Scientist: How does a nanobody grip a patch where greasy isoleucines lie among charges of both signs? That is the problem posed by the helices and strands of the type-2 KH domain of ribosomal protein uS3 from Bradyrhizobium diazoefficiens.

The target is: IREILHKELKQAAVARIVIERPHKKCRVTIHSARPGVVIGKKGADIDKLRKRVADITSSDVVINIVEIR

The starting nanobody is: QVKLEESGGGSVQTGGSLRLTCAASGRTSSLGSMGWFRQAPGKEREFVSGIDADGDYTGYADSVKGRFTISRDNAKNTVDLQMNSLKPEDTAIYYCAAMTFNYKIGPEEYYKYWGQGTQVTVSS

The two are predicted to dock like this:
């Protein structure tokens, strides 16, 4: 999971990625100074990322995006 | 796939109240931030209220602050909009919308899923 996130987000000014696997779910929190780059136009990039993580983990995935200053 | 269905719309006199409910069905576990938008005849669709995935952050358009309250029940997969002190200018089609990620309240383009809308009419 982390390697895919690192590859897809290397241009997004990501300071930290937190991955949690609560009961049958996968929660990914992305801390970025540039949340618009993580999200992409109309949310296209983040939706693609969510789907890739869901396929790999066979889990329900929720991505939280936290803006840092 | 996620399907959003609004209910609770109708006609009410000025000063009245209505409660809108958005029920989400399908793969709802991937839903994040949700909100309500409205479109009056001849106007562009505008943001009304939004709520993040856990219900910790809420936001309101200036025109509805203090009159509308958004809430969320993740066990029922619903988002409600309690509308009090309604005015004729609140007359519109109200749409429920949802993102596939959790991010406070984003611009309209971040909302992927949309309901068909429910009519709210406020008469003088």
């Amino acid at each position: 999971i982390r390697e895919i996130l690192h590859k897809e987000l290397k241009q997004a000014a990501v300071a930290r990625i937190v991955i949690e696997r609560p009961h049958k779910k996968c929660r990914v929190t992305i801390h970025s100074a540039r949340p618009g780059v993580v999200i992409g136009k109309k949310g296209a990039d983040i939706d693609k990322l969510r789907k890739r993580v869901a396929d790999i983990t066979s889990s329900d995935v929720v991505i939280n995006i936290v803006e840092i200053r | 796939q996620v399907k959003l269905e609004e209910s609770g719309g109708g006609s009410v006199q000025t000063g009245g109240s209505l409660r809108l409910t958005c029920a989400a069905s399908g793969r709802t576990s991937s839903l994040g931030s949700m909100g309500w938008f409205r479109q009056a005849p001849g106007k562009e669709r505008e943001f009304v209220s939004g709520i993040d995935a856990d219900g910790d952050y809420t936001g309101y358009a200036d025109s509805v602050k203090g009159r509308f309250t958004i809430s969320r029940d993740n066990a029922k997969n619903t988002v409600d909009l309690q509308m009090n002190s309604l005015k004729p200018e609140d007359t519109a089609i109200y749409y429920c919308a949802a993102m596939t990620f959790n991010y406070k309240i984003g611009p309209e383009e971040y909302y992927k899923y949309w309901g068909q809308g429910t009519q709210v009419t406020v008469s003088s």

Numbering runs sequentially along each chain, without an antibody scheme.

Colleague: Every structure and binding effect here is computed, not measured. Each design is built on the best so far, the reference, and compared with it.

Scientist: In the binder's CDR3, Tyr103 rests against the target's Pro35, Ile39 and Ile65, and Glu109 against its Lys42. Would Y103D with E109K be a step backward?

Colleague: Yes, predicted binding worsens sharply, and no reliable pose emerges. Aspartate puts a charge on a hydrophobic patch, and lysine may repel the target's Lys42. Either could be responsible.

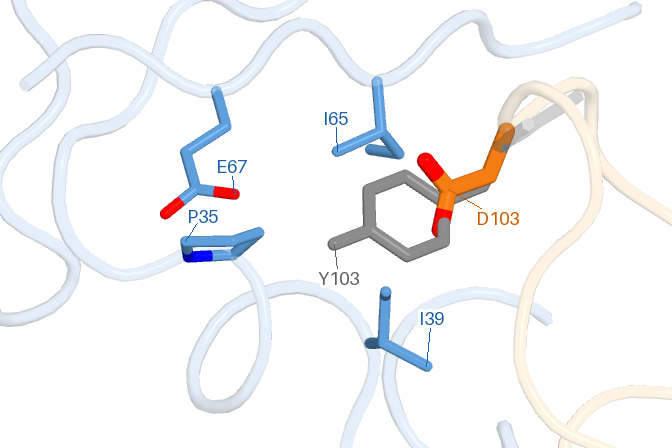
Y103D is shown near target Pro35, Ile39 and Ile65, with the old side chain gray, the new one orange and target residues blue. Only one of the repeated predictions is pictured each time, with dashes for its possible hydrogen bonds; the text goes by what most predictions agree on, which may be fewer bonds.

Scientist: Ser29, in CDR1, hydrogen-bonds to the target's Asp60. If S29T were made along with E109A, at the residue touching target Lys42, would binding suffer?

Colleague: No, it is predicted to hold steady. Threonine keeps the hydrogen bond, alanine only grazes Lys42, and binder Asp54 gains a salt bridge to target Arg27. Glu109 seems dispensable here. The reference stays.

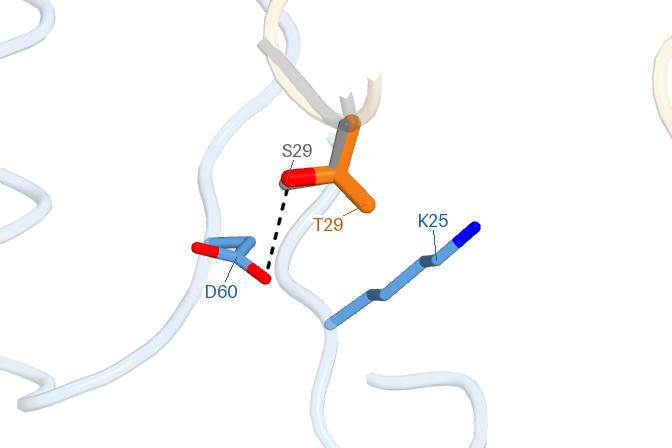
S29T is shown with target Lys25 and Asp60.

Scientist: Tyr110, in CDR3, lies against the target's Ile39 and Lys42. What is your best estimate: does Y110A strengthen, weaken or preserve binding?

Colleague: Weakens, by this estimate, and the pose becomes uncertain. A methyl group probably cannot cover the surface that the ring does.

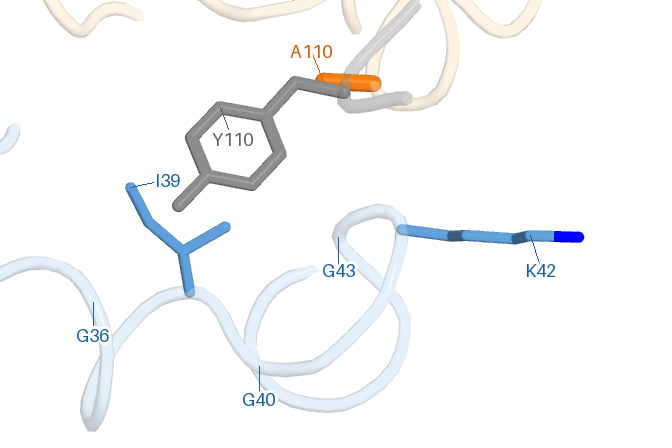
Y110A is shown with target Ile39, Lys42 and neighboring glycines.

Scientist: Also in CDR3, Lys104 has no lasting target contact, while Lys112 forms a salt bridge with the target's Asp47. Does K104G with K112D bring about stronger binding?

Colleague: No, predicted binding weakens greatly, leaving no trustworthy pose. Aspartate would face another acid, and glycine may loosen the loop, but the two effects cannot be separated.

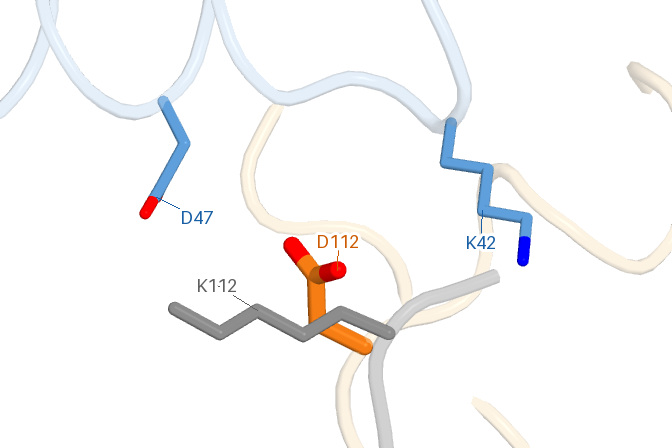
K112D is shown with target Lys42 and Asp47.

Scientist: In CDR1, Ser29 bonds to the target's Asp60 and Ser30 touches its Arg50. How does S29R with S30R fare against the reference?

Colleague: About equally in the predictions, so neither is kept. Arg29 leans on target Lys25 and loses the Asp60 bond, while Arg30 sits near the like charge of Arg50. These contacts don't explain why the pair is tolerated.

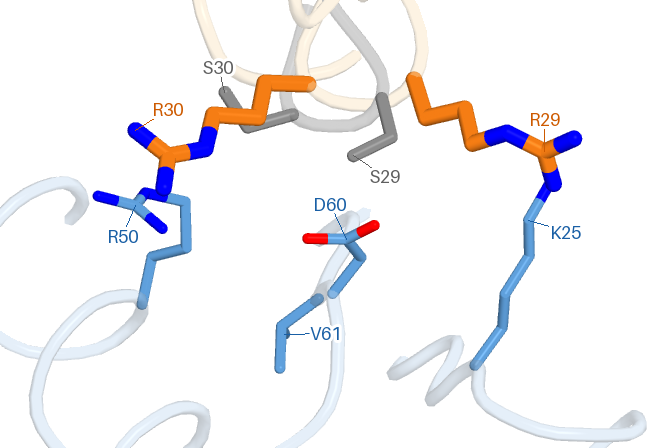
S29R and S30R are shown with target Lys25, Arg50, Asp60 and Val61.

Scientist: Back to Tyr110, which covers the target's Ile39 and Lys42. Should Y110E be avoided?

Colleague: Not necessarily; it is predicted to be neutral, and the reference stands. Glutamate loses Ile39 but still touches Lys42, and binder Ser29 picks up target Lys25. An acid near Lys42 may compensate for the missing ring, although no salt bridge appears.

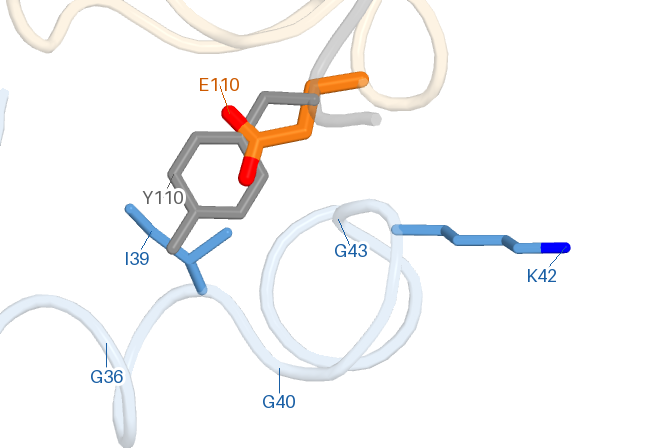
Y110E is shown with target Ile39, Gly40 and Lys42.

Scientist: Both CDR3 tyrosines touch the target's Ile39, with Tyr103 also meeting Pro35 and Ile65, and Tyr110 meeting Lys42. Would Y103Q with Y110R be a step backward?

Colleague: Yes, a long one in the predictions, with no dependable pose. Stripping both rings from Ile39 probably costs much hydrophobic burial, and arginine brings a positive charge toward Lys42. Neither substitution can be blamed alone.

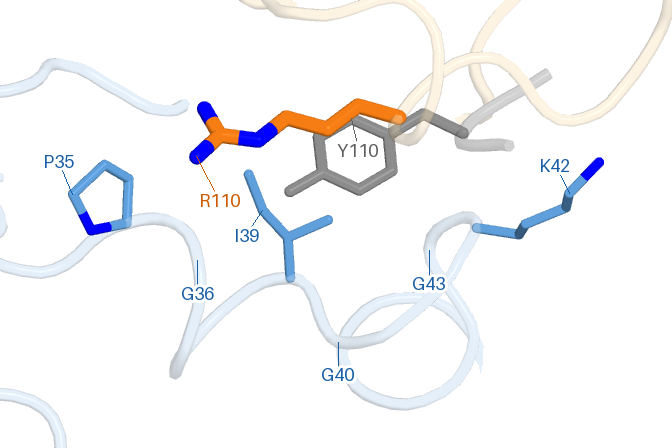
Y110R is shown with target Pro35, Ile39 and Lys42.

Scientist: If Y110P alone replaced the ring lying on the target's Ile39 and Lys42, would binding suffer?

Colleague: Yes, it is expected to suffer. Proline keeps Lys42 but loses Ile39, and a new salt bridge from binder Asp54 to target Arg27 doesn't rescue it. Like alanine, proline offers neither a broad face nor a negative charge, which may explain both results.

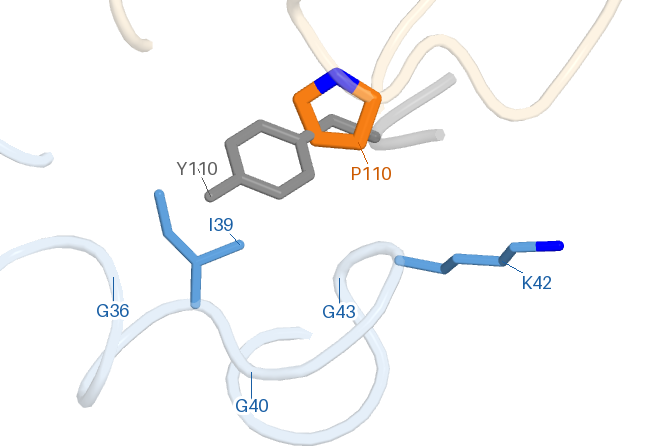
Y110P is shown with target Ile39, Lys42 and Gly43.

Scientist: Leu31, in CDR1, makes no steady contact with the target. Would you estimate that L31I strengthens, weakens or preserves binding?

Colleague: Preserves it, by this estimate. Isoleucine makes no steady contact either, and such a conservative swap probably disturbs little. Leucine stays.

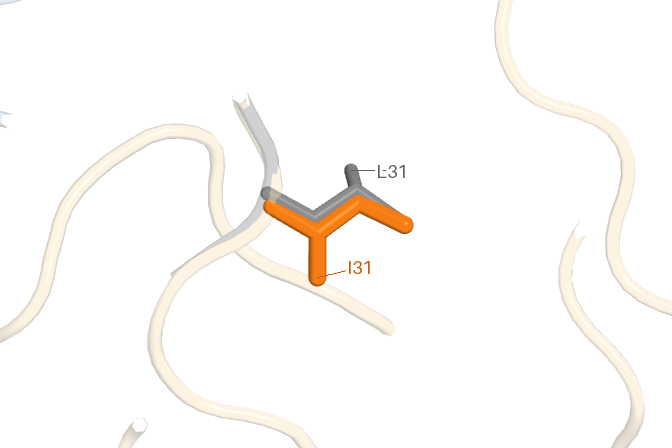
L31I is shown with no target residue close enough to draw.

Scientist: Phe101, in CDR3, nestles against the target's helical Ile39 and Ile46. Does F101V give stronger binding than the reference?

Colleague: No, modelled binding weakens. Valine touches both, plus Ile63 and Ile65 on the target's strand. Binder Glu109 and Tyr110 gain hydrogen bonds to the target backbone, but Ser29 loses its bond to Asp60 and Tyr110 leaves Lys42. The smaller side chain may let the loop settle differently at the expense of its neighbors, so touching more residues need not mean a better fit.

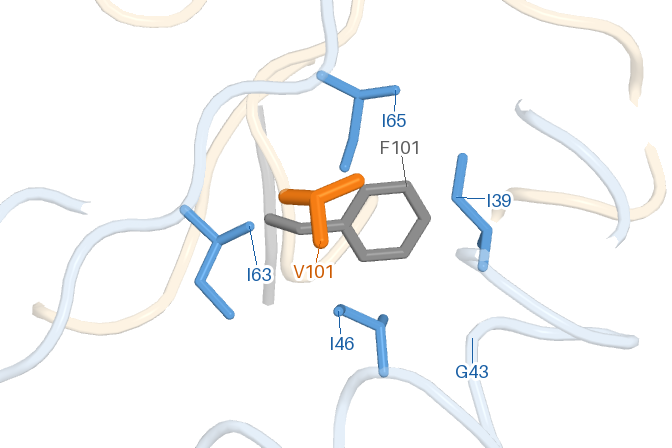
F101V is shown with target Ile39, Ile46, Ile63 and Ile65.

Scientist: Take Ser29, bonded to the target's Asp60, together with Phe101, on its Ile39 and Ile46. How does S29D with F101L fare?

Colleague: It is predicted to fare worse, and no convincing pose is found. Aspartate may repel Asp60, and leucine lacks the flat aromatic face. Either might account for it.

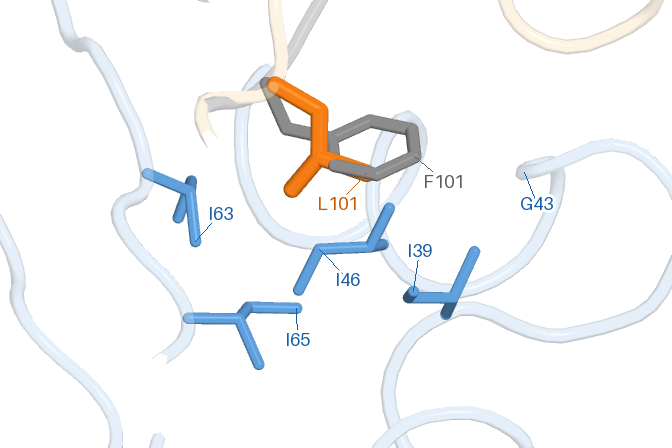
F101L is shown with target Ile39, Ile46, Ile63 and Ile65.

Scientist: Starting from those same contacts, Ser29 with target Asp60 and Phe101 with Ile39 and Ile46, should S29Y with F101W be avoided?

Colleague: No, it boosts predicted binding, and this design becomes the reference. Tyr29 spreads over the target's Lys25, Asp60, Val61 and Val62. Trp101 keeps both isoleucines and reaches Gly43, whose lack of a side chain leaves room for a large ring. Binder Asp54 also pairs with target Arg27. Broader coverage probably helps, though the credit belongs to the pair.

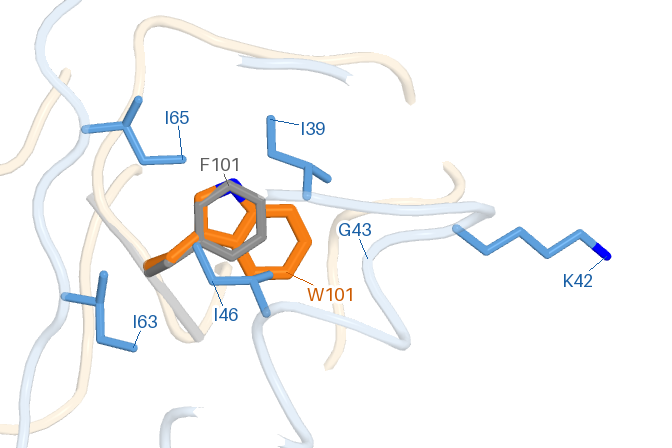
F101W is shown with target Ile39, Gly43 and Ile46.

Scientist: Trp101 now covers the target's Ile39, Gly43 and Ile46, and its neighbor Thr100 hydrogen-bonds to target Asp47. Would T100I with W101I be a step backward?

Colleague: Yes, computed binding worsens greatly. Ile100 touches Gly43 and Asp47 but has no hydroxyl to bond with. Ile101 meets the same isoleucines that valine does, and binder Tyr110 again leaves Lys42. That echo suggests a ring suits position 101, though the lost hydrogen bond may matter too.

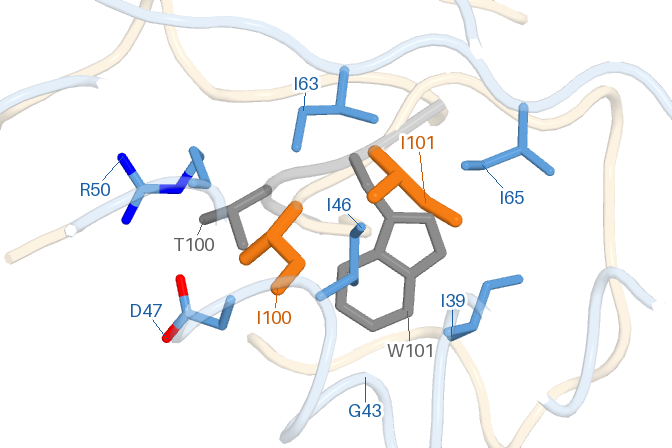
T100I and W101I are shown with target Ile39, Ile46, Asp47, Ile63 and Ile65.

Scientist: Tyr29 lies across the target's Lys25, Asp60, Val61 and Val62. If Y29V were made, would binding suffer?

Colleague: Yes, according to the predictions. Valine merely brushes Lys25. Binder Ser30 gains contact with Val62, and Lys112 moves away from the like charge of target Arg50, but neither makes up the loss. This single substitution suggests that the tyrosine itself contributes, probably by spanning the strands.

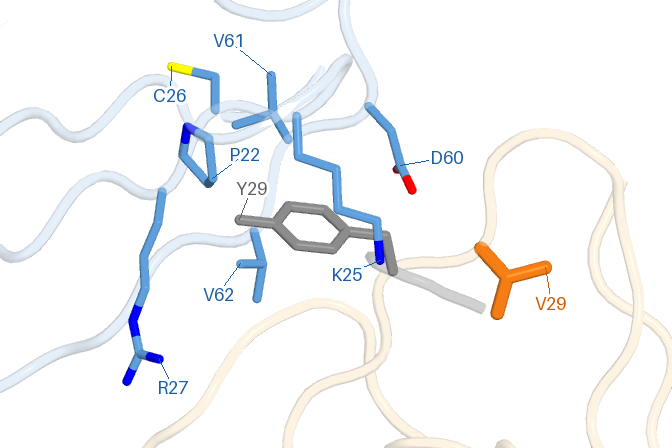
Y29V is shown with target Lys25, Asp60, Val61 and Val62.

Scientist: Ser30 now only skims the target's Arg50, Val61 and Val62, while Tyr110 sits on its Ile39 and Lys42. Do you estimate that S30R with Y110F strengthens, weakens or preserves binding?

Colleague: Strengthens, by this estimate, and both carry forward into the new reference. Arg30 forms a salt bridge and a backbone hydrogen bond with target Asp60, despite lying near Arg50. Phe110 keeps the tyrosine's contacts, so the hydroxyl seems unnecessary. Binder Tyr29 trades Val61 for target Cys26, Arg27 and a backbone bond to Asp60, while Lys112 loses its bridge to Asp47. Arg30's new pairing is a plausible cause, but it is absent from the earlier design with Arg29, so context seems to matter, and Phe110 may share the credit.

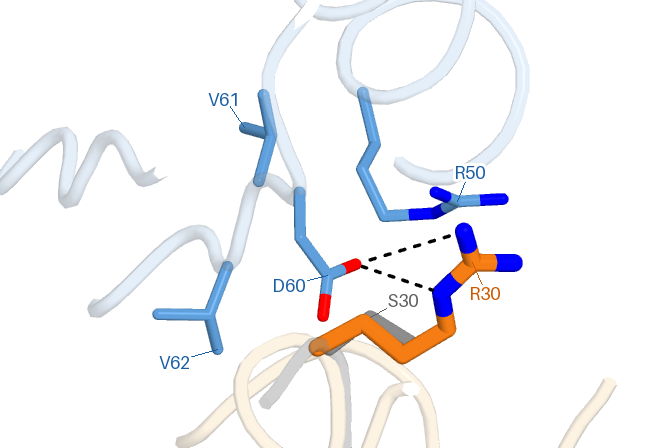
S30R is shown with target Arg50, Asp60, Val61 and Val62.

Scientist: Tyr29 now touches the target's Lys25, Cys26, Arg27, Asp60 and Val62, and Thr100 still bonds to its Asp47. Does Y29R with T100S bring about stronger binding?

Colleague: No, predicted binding falls steeply. Arg29 retains only Lys25 and Asp60, and binder Arg30 loses its backbone bond to Asp60. Ser100 keeps the Asp47 bond, which points toward the lost tyrosine, although threonine's methyl could also count. Arg29 is tolerated earlier, but there it replaces a serine with less packing to lose.

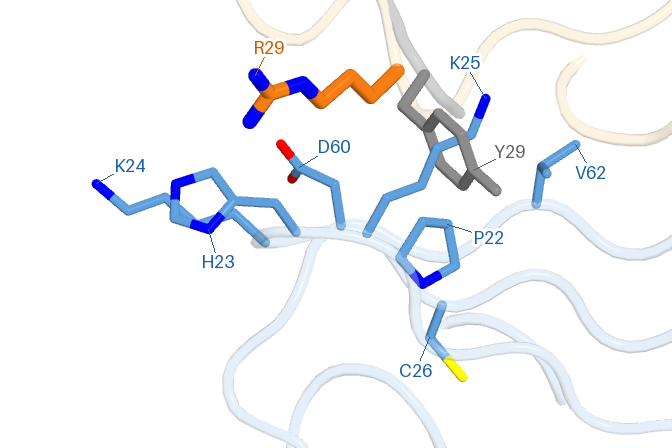
Y29R is shown with target Lys25, Cys26, Asp60 and Val62.

Scientist: Met99, in CDR3, has no persistent contact with the target. How does M99R fare against the reference?

Colleague: It fares better in the predictions and is kept. Arg99 has no persistent contact either. Binder Thr100 now touches and hydrogen-bonds to target Arg50, and Phe110 reaches Gly43. Meanwhile, Tyr29 loses target Arg27, and both Tyr29 and Arg30 lose their backbone bonds to Asp60. The effect may be indirect, through loop shape, but the contacts don't settle it.

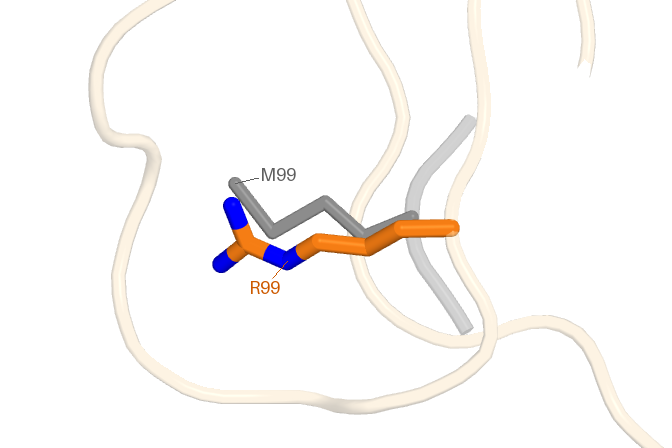
M99R is shown with no target residue near enough to draw.

Scientist: Which design comes out best overall?

Colleague: That one, carrying S29Y, S30R, M99R, F101W and Y110F. It is predicted to bind far better than the start, with moderate confidence in the modelled interface.

Its sequence is: QVKLEESGGGSVQTGGSLRLTCAASGRTYRLGSMGWFRQAPGKEREFVSGIDADGDYTGYADSVKGRFTISRDNAKNTVDLQMNSLKPEDTAIYYCAARTWNYKIGPEEFYKYWGQGTQVTVSS

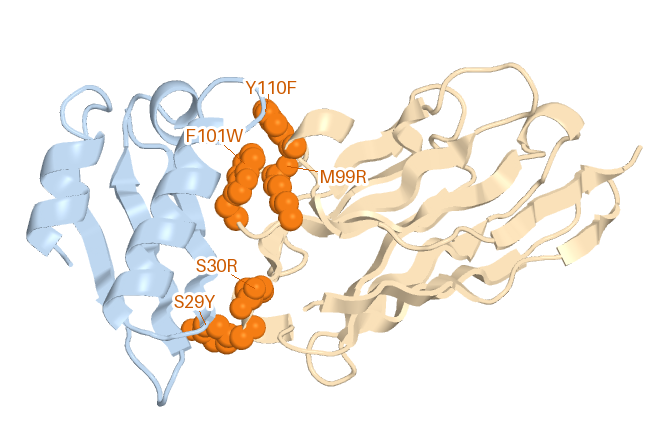
The final complex is shown with the target pale blue, the binder pale orange and side chains that differ from the start as orange spheres.

Scientist: So what does this target want from a binder?

Colleague: The predictions favor aromatic rings around the target's Ile39: tryptophan at binder position 101, tyrosine at 103 and phenylalanine at 110, though glutamate is tolerated at 110. They also favor tyrosine at 29 across the target's strands, and arginine at 99, away from direct contact.

Polar contacts frame that core in the final model. Binder Thr100 bonds to target Arg50 and the Ile63 backbone. Binder Asn102, never varied, pairs with the backbone of Ile63 and Ile65 and bonds to Asn64. Positive side chains meet the target's acids: binder Arg27 and Arg30 with Asp60, Lys104 with Glu67, and Lys112 with Asp47.

The predictions argue against aliphatic residues at 101, alanine or proline at 110, and giving up Tyr29. On the evidence of paired substitutions only, they also discourage replacing Tyr103 with a polar residue or placing acids opposite the target's Asp47 and Asp60.